A binder to this site on the MmcQ/YjbR family DNA-binding protein from unclassified Devosia faces a chemical problem. Helix, strand and loop residues mix oily groups with polar and charged ones, and any polar group stripped of water needs a new partner.

Target: MSEPIAARTDFSRVYTLAQAALSDEIMVKEGIAGPCIAYHDQIIAELRETGLLWLKCPADQKVLLLDISPDIYFETDELVGQDGVFIRMTTITDQELALRLSDALASSRRPLSRE

Starting nanobody: QVQLQESGGGLVQAGGSLTLSCAVSGLTDRVVVTGWFRQAPGKEREFVAAILRSFDNTYYTDSVKGRFTISRDNAKNTVFLQMNSLKPEDTAVYYCAAAEQVNINRPGDESQYDYWGQGTQVTVSS

Modelled complex:
């Protein structure tokens, strides 16, 4: 019973922060693993399970996040060297999550050097 | 394909209450929002309320806030619109609609809604 409420709370939190912090063409849609926020064709955040958010993050940018805040950010072997980072939602503040969502949108609006 | 079937419409006295239901069936995996629109005679269809399927964020047009409540029963794939304190100006055909994606800042824009029910008549008499 508490886990379905917690999962709804998790994405509601992401949604509310995105709505307040991101002003443009942001869509809510259902991704492969769970609900997500997208900019055009690009998924910028996806709730993979209760408490676990995938966030679009350039591979070079996430190195610093992983080093400074390993209690918040982590990656799986499949993500090493790739864009994207996992966030432990129970440890990240609303202020930091809003900033990360804004960063993810900014990286989606600019063409990456190559696709 | 997604199919929507409304029920619960009818005649009710001003000040009364009515509950509309929308049964959602078919290939619903990508449906993220279900909502209600209404069209009064001679007027354009207008947004009433919407609810996101994976979580309970809700939206209402200003004229129904505090009087109408949208909710969902996930076990039955059904969305409800509880309408209280009804007024004659609430008289309309009410349509259930669903979409596979929705703009986070304009959830009431009907052009985003891919699937529509046939509508159910609500008539509020004085």
């Amino acid at each position: 019973m508490s886990e379905p409420i917690a999962a709804r709370t998790d994405f509601s939190r992401v949604y509310t922060l995105a709505q307040a912090a991101l002003s443009d063409e942001i869509m809510v849609k259902e991704g492969i693993a769970g609900p997500c926020i997208a900019y055009h064709d690009q998924i910028i955040a996806e709730l993979r399970e209760t408490g676990l958010l995938w966030l679009k993050c350039p591979a070079d940018q996430k190195v610093l996040l992983l080093d400074i805040s390993p209690d918040i950010y982590f990656e799986t072997d499949e993500l090493v060297g790739q864009d994207g980072v996992f966030i432990r939602m129970t440890t990240i503040t609303d202020q930091e999550l809003a900033l990360r969502l804004s960063d993810a949108l900014a990286s989606s609006r600019r063409p990456l050097s190559r696709e | 394909q997604v199919q929507l079937q409304e029920s619960g419409g009818g005649l009710v006295q001003a000040g009364g209450s009515l509950t509309l239901s929308c049964a959602v069936s078919g290939l619903t995996d990508r449906v993220v929002v279900t909502g209600w629109f209404r069209q009064a005679p001679g007027k354009e269809r207008e947004f009433v309320a919407a609810i996101l399927r994976s979580f309970d964020n809700t939206y209402y047009t200003d004229s129904v806030k505090g009087r109408f409540t949208i909710s969902r029963d996930n076990a039955k794939n059904t969305v409800f619109l509880q309408m209280n304190s009804l007024k004659p100006e609430d008289t309309a055909v009410y349509y259930c609609a669903a979409a596979e994606q929705v703009n986070i800042n304009r959830p009431g824009d009907e052009s985003q809604y891919d699937y529509w029910g046939q509508g159910t008549q609500v008539t509020v008499s004085s």

All structures and binding outcomes here are computed rather than measured. Mutations are in the binder, and each variant is built on and compared with the reference, the best design so far.

## Variant 1

Is the interaction with the target likely to be reinforced by Gln101Ala?

Prediction: No, likely left as is. In CDR3, Gln101 rests against target Met27, which alanine only grazes. The longer side chain seems dispensable, and the starting design remains the reference.

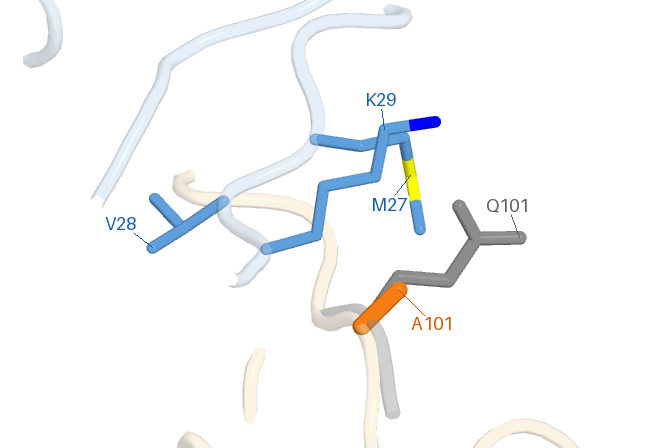
Gln101Ala beside target Met27, Val28 and Lys29, with the old side chain gray, the new one orange and target residues blue. Only one of the repeated predictions is pictured each time, with dashes for its possible hydrogen bonds; only those that persist from model to model count as bonds in the text.

## Variant 2

Does Asn103Pro leave binding unchanged?

Prediction: No, modelled binding goes up. Both side chains lie against target Met27, and binder Val32 gains contact with target Val28. Proline restricts the backbone and may hold CDR3 in a suitable shape. This becomes the reference.

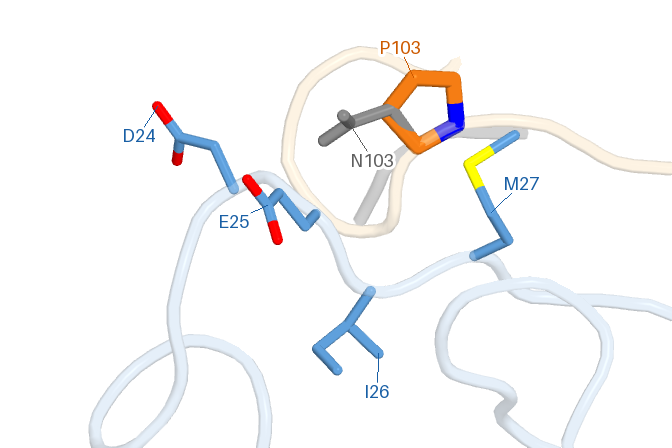
Asn103Pro beside target Glu25, Ile26 and Met27.

## Variant 3

Is Ile104Thr a gain or a loss for binding?

Prediction: Seemingly a large loss. Binder Ile104 nestles among target Tyr15, Ala18, Gln19 and Ile26, while its backbone hydrogen-bonds to Tyr15, Gln19 and the Ile26 backbone. The threonine variant cannot be placed reliably. A smaller, more polar side chain plausibly suits this largely hydrophobic pocket poorly.

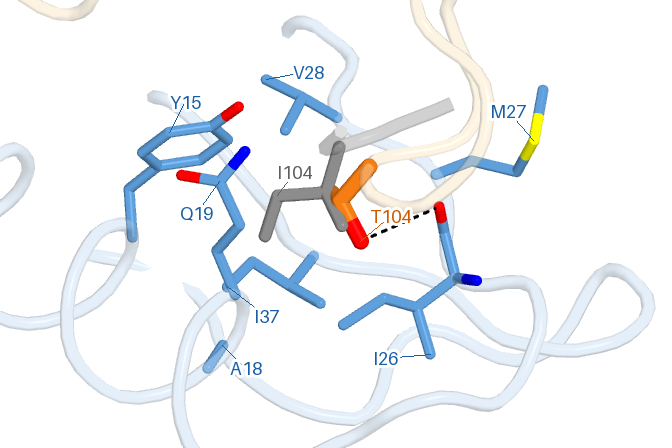
Ile104Thr among target Tyr15, Ala18, Gln19 and Ile26.

## Variant 4

Is binding increased, decreased or unchanged by Ile104Asn?

Prediction: Greatly decreased. Again no dependable binding geometry emerges. Putting an amide where isoleucine sits probably costs both hydration and nonpolar packing.

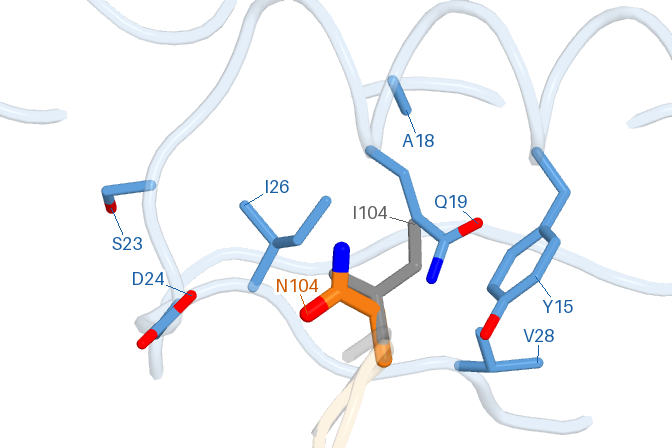
Ile104Asn among target Tyr15, Ala18, Gln19 and Ile26.

## Variant 5

Are Val32Ala, Gln101Ala and Asn105His together likely to reinforce the interaction?

Prediction: Yes, likely reinforced. In CDR1, Ala32 keeps contact with target Lys29 but loses Val28. Binder Ala101 still meets target Met27. Where Asn105 hydrogen-bonds to target Asp24, histidine bonds to the backbone of target Gln19 and Leu22 and leans on Gln19 and Ser23. Binder Phe55 also gains contact with target Val28, and binder Arg106 a salt bridge to target Glu25.

Histidine's wider reach may help, but no mutation's contribution is isolated. All three enter the reference.

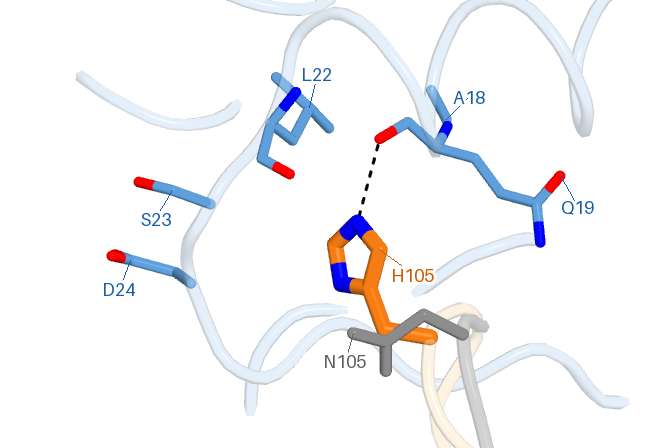
Asn105His beside target Gln19, Leu22, Ser23 and Asp24.

## Variant 6

Does Arg106Lys leave binding unchanged?

Prediction: Yes, essentially unchanged. Lysine keeps the charge but loses the salt bridge to target Glu25 and finds no lasting partner, suggesting that this bridge adds little. The reference keeps arginine.

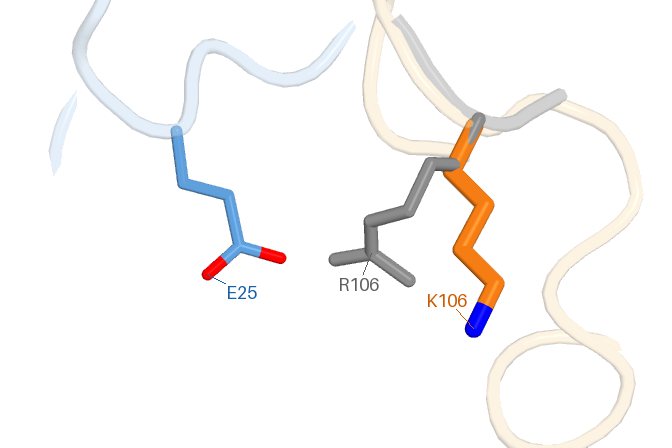
Arg106Lys near target Glu25.

## Variant 7

Would you judge Leu52Phe a gain or a loss for binding?

Prediction: Seemingly a gain. In CDR2, leucine touches target Tyr15, whereas phenylalanine reaches Val28 too, probably covering this hydrophobic patch more fully. Binder Arg53 gains a salt bridge to target Glu30, Ala101 contact with target Lys29, and His105 a hydrogen bond to target Asp24, while Arg106 loses its bridge. Phe52 joins the reference.

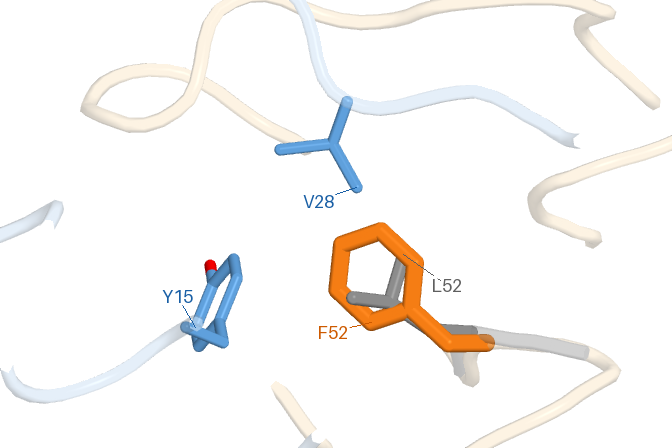
Leu52Phe beside target Tyr15 and Val28.

## Variant 8

In this new reference, does Ile104Asn increase binding, decrease it or leave it unchanged?

Prediction: Decreased. The backbone hydrogen bonds survive, and asparagine adds one to the target Ile26 backbone. Yet packing against target Tyr15, Ala18, Gln19 and Val28 disappears, leaving Ile26. The added bond apparently cannot repay the lost hydrophobic contact.

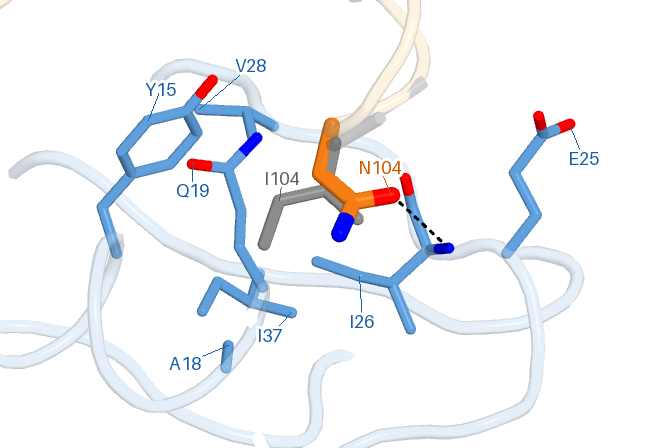
Ile104Asn among target Tyr15, Ala18, Ile26 and Val28.

## Variant 9

Is Ser54Thr likely to reinforce the interaction?

Prediction: No, likely left as is. Either CDR2 residue hydrogen-bonds to target Glu30, and packing moves from target Pro35 to Glu30. The extra methyl seems to offer no net benefit, so serine stays.

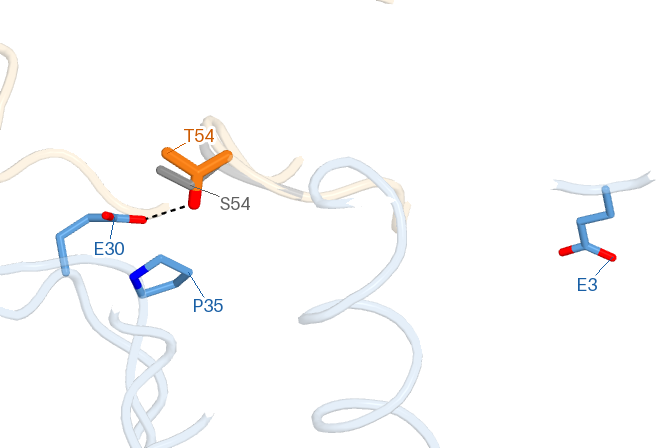
Ser54Thr near target Glu30 and Pro35.

## Variant 10

Does Arg30Gly leave binding unchanged?

Prediction: Yes, about the same. This CDR1 position hardly reaches target Glu30 with either residue, so there is probably little to lose. The reference stands.

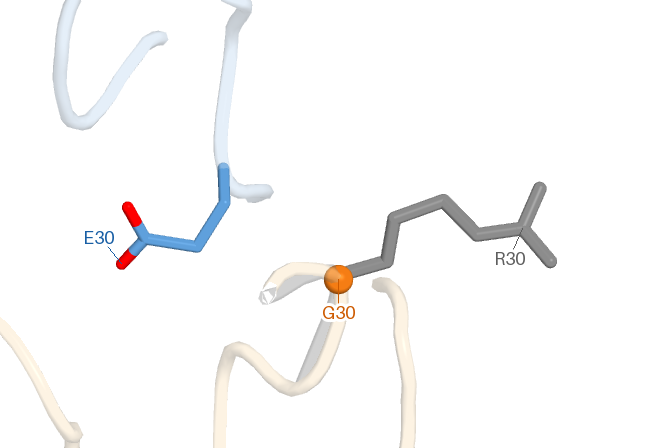
Binder Arg30Gly near target Glu30.

## Variant 11

Is Arg53Lys a gain or a loss for binding?

Prediction: Seemingly neither; a wash. Lysine still lies against target Glu30 but drops the salt bridge. Binder Arg106 regains its bridge to target Glu25, which may compensate, or both bridges may matter little. Arg53 stays.

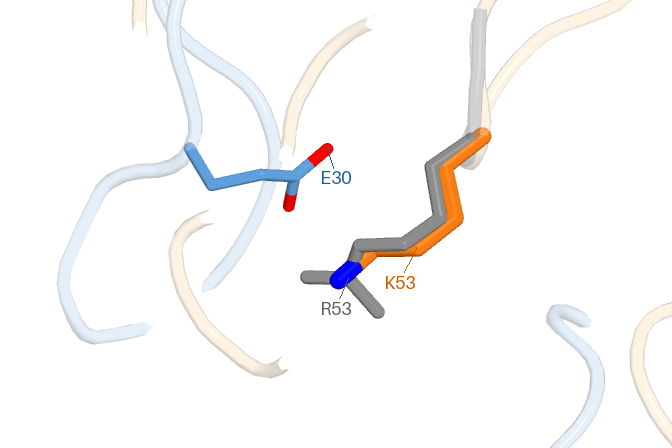
Arg53Lys beside target Glu30.

## Variant 12

How would you classify the combined effect of Phe55Ile, Val102Ile and Ile104Leu on binding?

Prediction: Greatly decreased. Binder Phe55 spans target Arg8, Phe11, Tyr15, Val28 and Pro35, while isoleucine reaches only Phe11, Ser12 and Tyr15. Binder Ile102 keeps the backbone bond to target Val28, and Leu104 keeps isoleucine's partners. Losing the aromatic ring is the most visible suspect, although altered fit in CDR3 cannot be excluded.

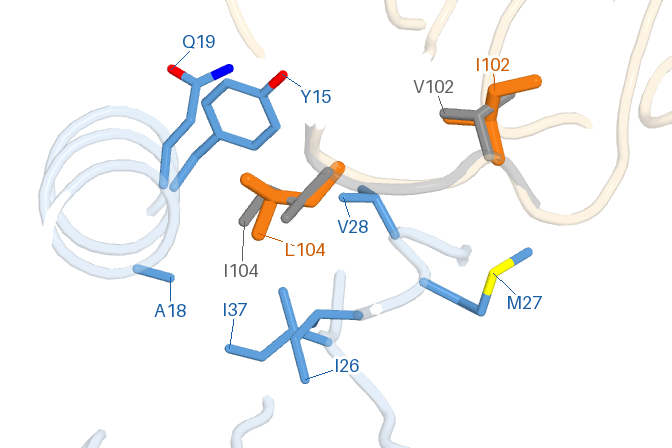
Ile104Leu and Val102Ile beside target Tyr15, Ile26 and Val28.

## Variant 13

Is the interaction likely to be reinforced by Asn57Glu?

Prediction: No, likely left as is. This CDR2 position stays against target Tyr15 and trades a hydrogen bond to target Ser12 for one to Thr16, apparently an even exchange. Asparagine is retained.

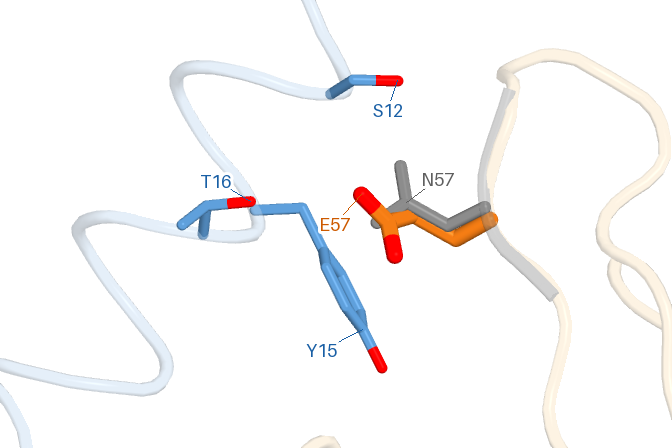
Asn57Glu beside target Ser12, Tyr15 and Thr16.

## Variant 14

Do Asp29Gly, Phe55Glu and Ile104Ala together leave binding unchanged?

Prediction: No, modelled binding falls sharply. Binder position 29 remains peripheral. Glu55 hydrogen-bonds to target Thr9 and nearby backbone but gives up the ring's contacts with target Arg8, Tyr15, Val28 and Pro35. Ala104 keeps its backbone bonds but packs only against target Tyr15 and Ile26. The binder shifts, and its Asp56 loses a salt bridge to target Arg8. Reduced hydrophobic packing is the likely cause, though the blame cannot be apportioned.

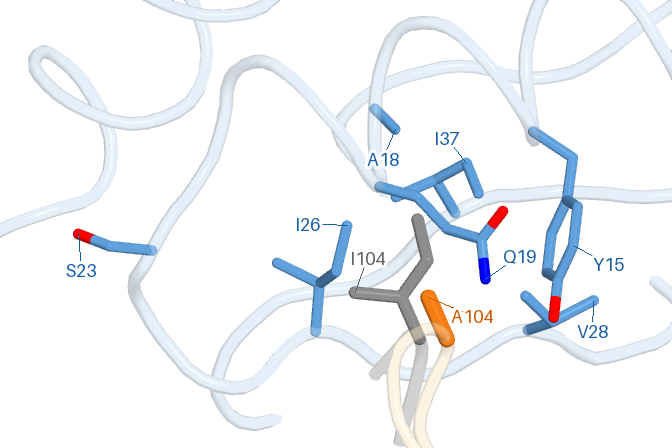
Ile104Ala among target Tyr15, Ala18, Ile26 and Val28.

## Variant 15

Is combining Phe55His, Asp56Leu and Ile104Lys a gain or a loss for binding?

Prediction: Seemingly a large loss. No trustworthy complex emerges, so the new contacts are unknown. The mutations make a packing ring more polar, remove the acid paired with target Arg8, and bring charge to a hydrophobic position. Any of these could contribute.

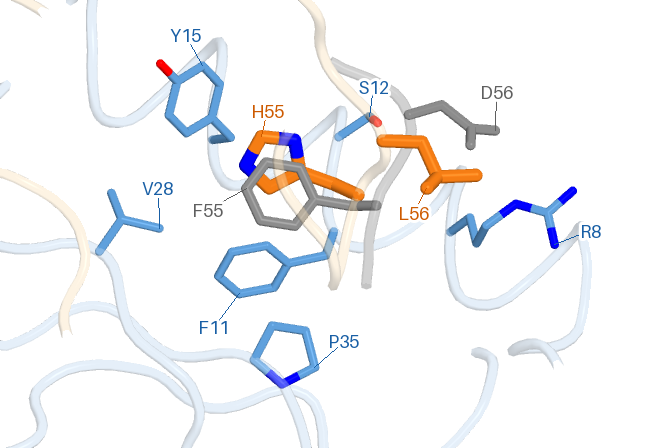
Phe55His and Asp56Leu, laid onto the reference pose, near target Arg8, Phe11 and Tyr15.

## What the target wants

The best design is variant 7, carrying Val32Ala, Leu52Phe, Gln101Ala, Asn103Pro and Asn105His. It is predicted to bind far better than the start, with a confidently modelled interface.

Final sequence: QVQLQESGGGLVQAGGSLTLSCAVSGLTDRVAVTGWFRQAPGKEREFVAAIFRSFDNTYYTDSVKGRFTISRDNAKNTVFLQMNSLKPEDTAVYYCAAAEAVPIHRPGDESQYDYWGQGTQVTVSS

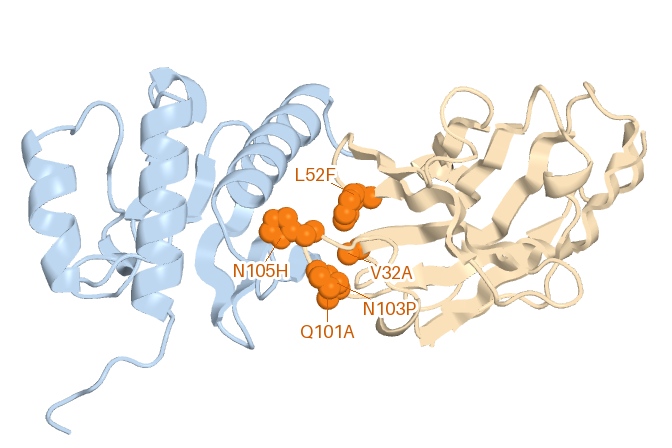
The final complex, with the target pale blue, the binder pale orange and side chains that differ from the start as orange spheres.

The predictions favor hydrophobic coverage around target Tyr15, Ile26 and Val28, supplied by binder Ile104, Phe52 and probably Phe55, which is changed only in combinations. In CDR3, they favor proline at 103, between the residues that pair with the backbone of target Val28 and Ile26. Histidine at 105 offers polar contacts to the neighboring target loop, though its benefit is seen only alongside Ala32 and Ala101.

Binder positions 30, 53, 54, 57 and 106 tolerate the substitutions tried without predicted gain. The changes to avoid are polar residues at 104 and, less certainly, shrinking that side chain or replacing the ring at 55. Extra hydrogen bonds are not expected to make up for lost packing at these positions.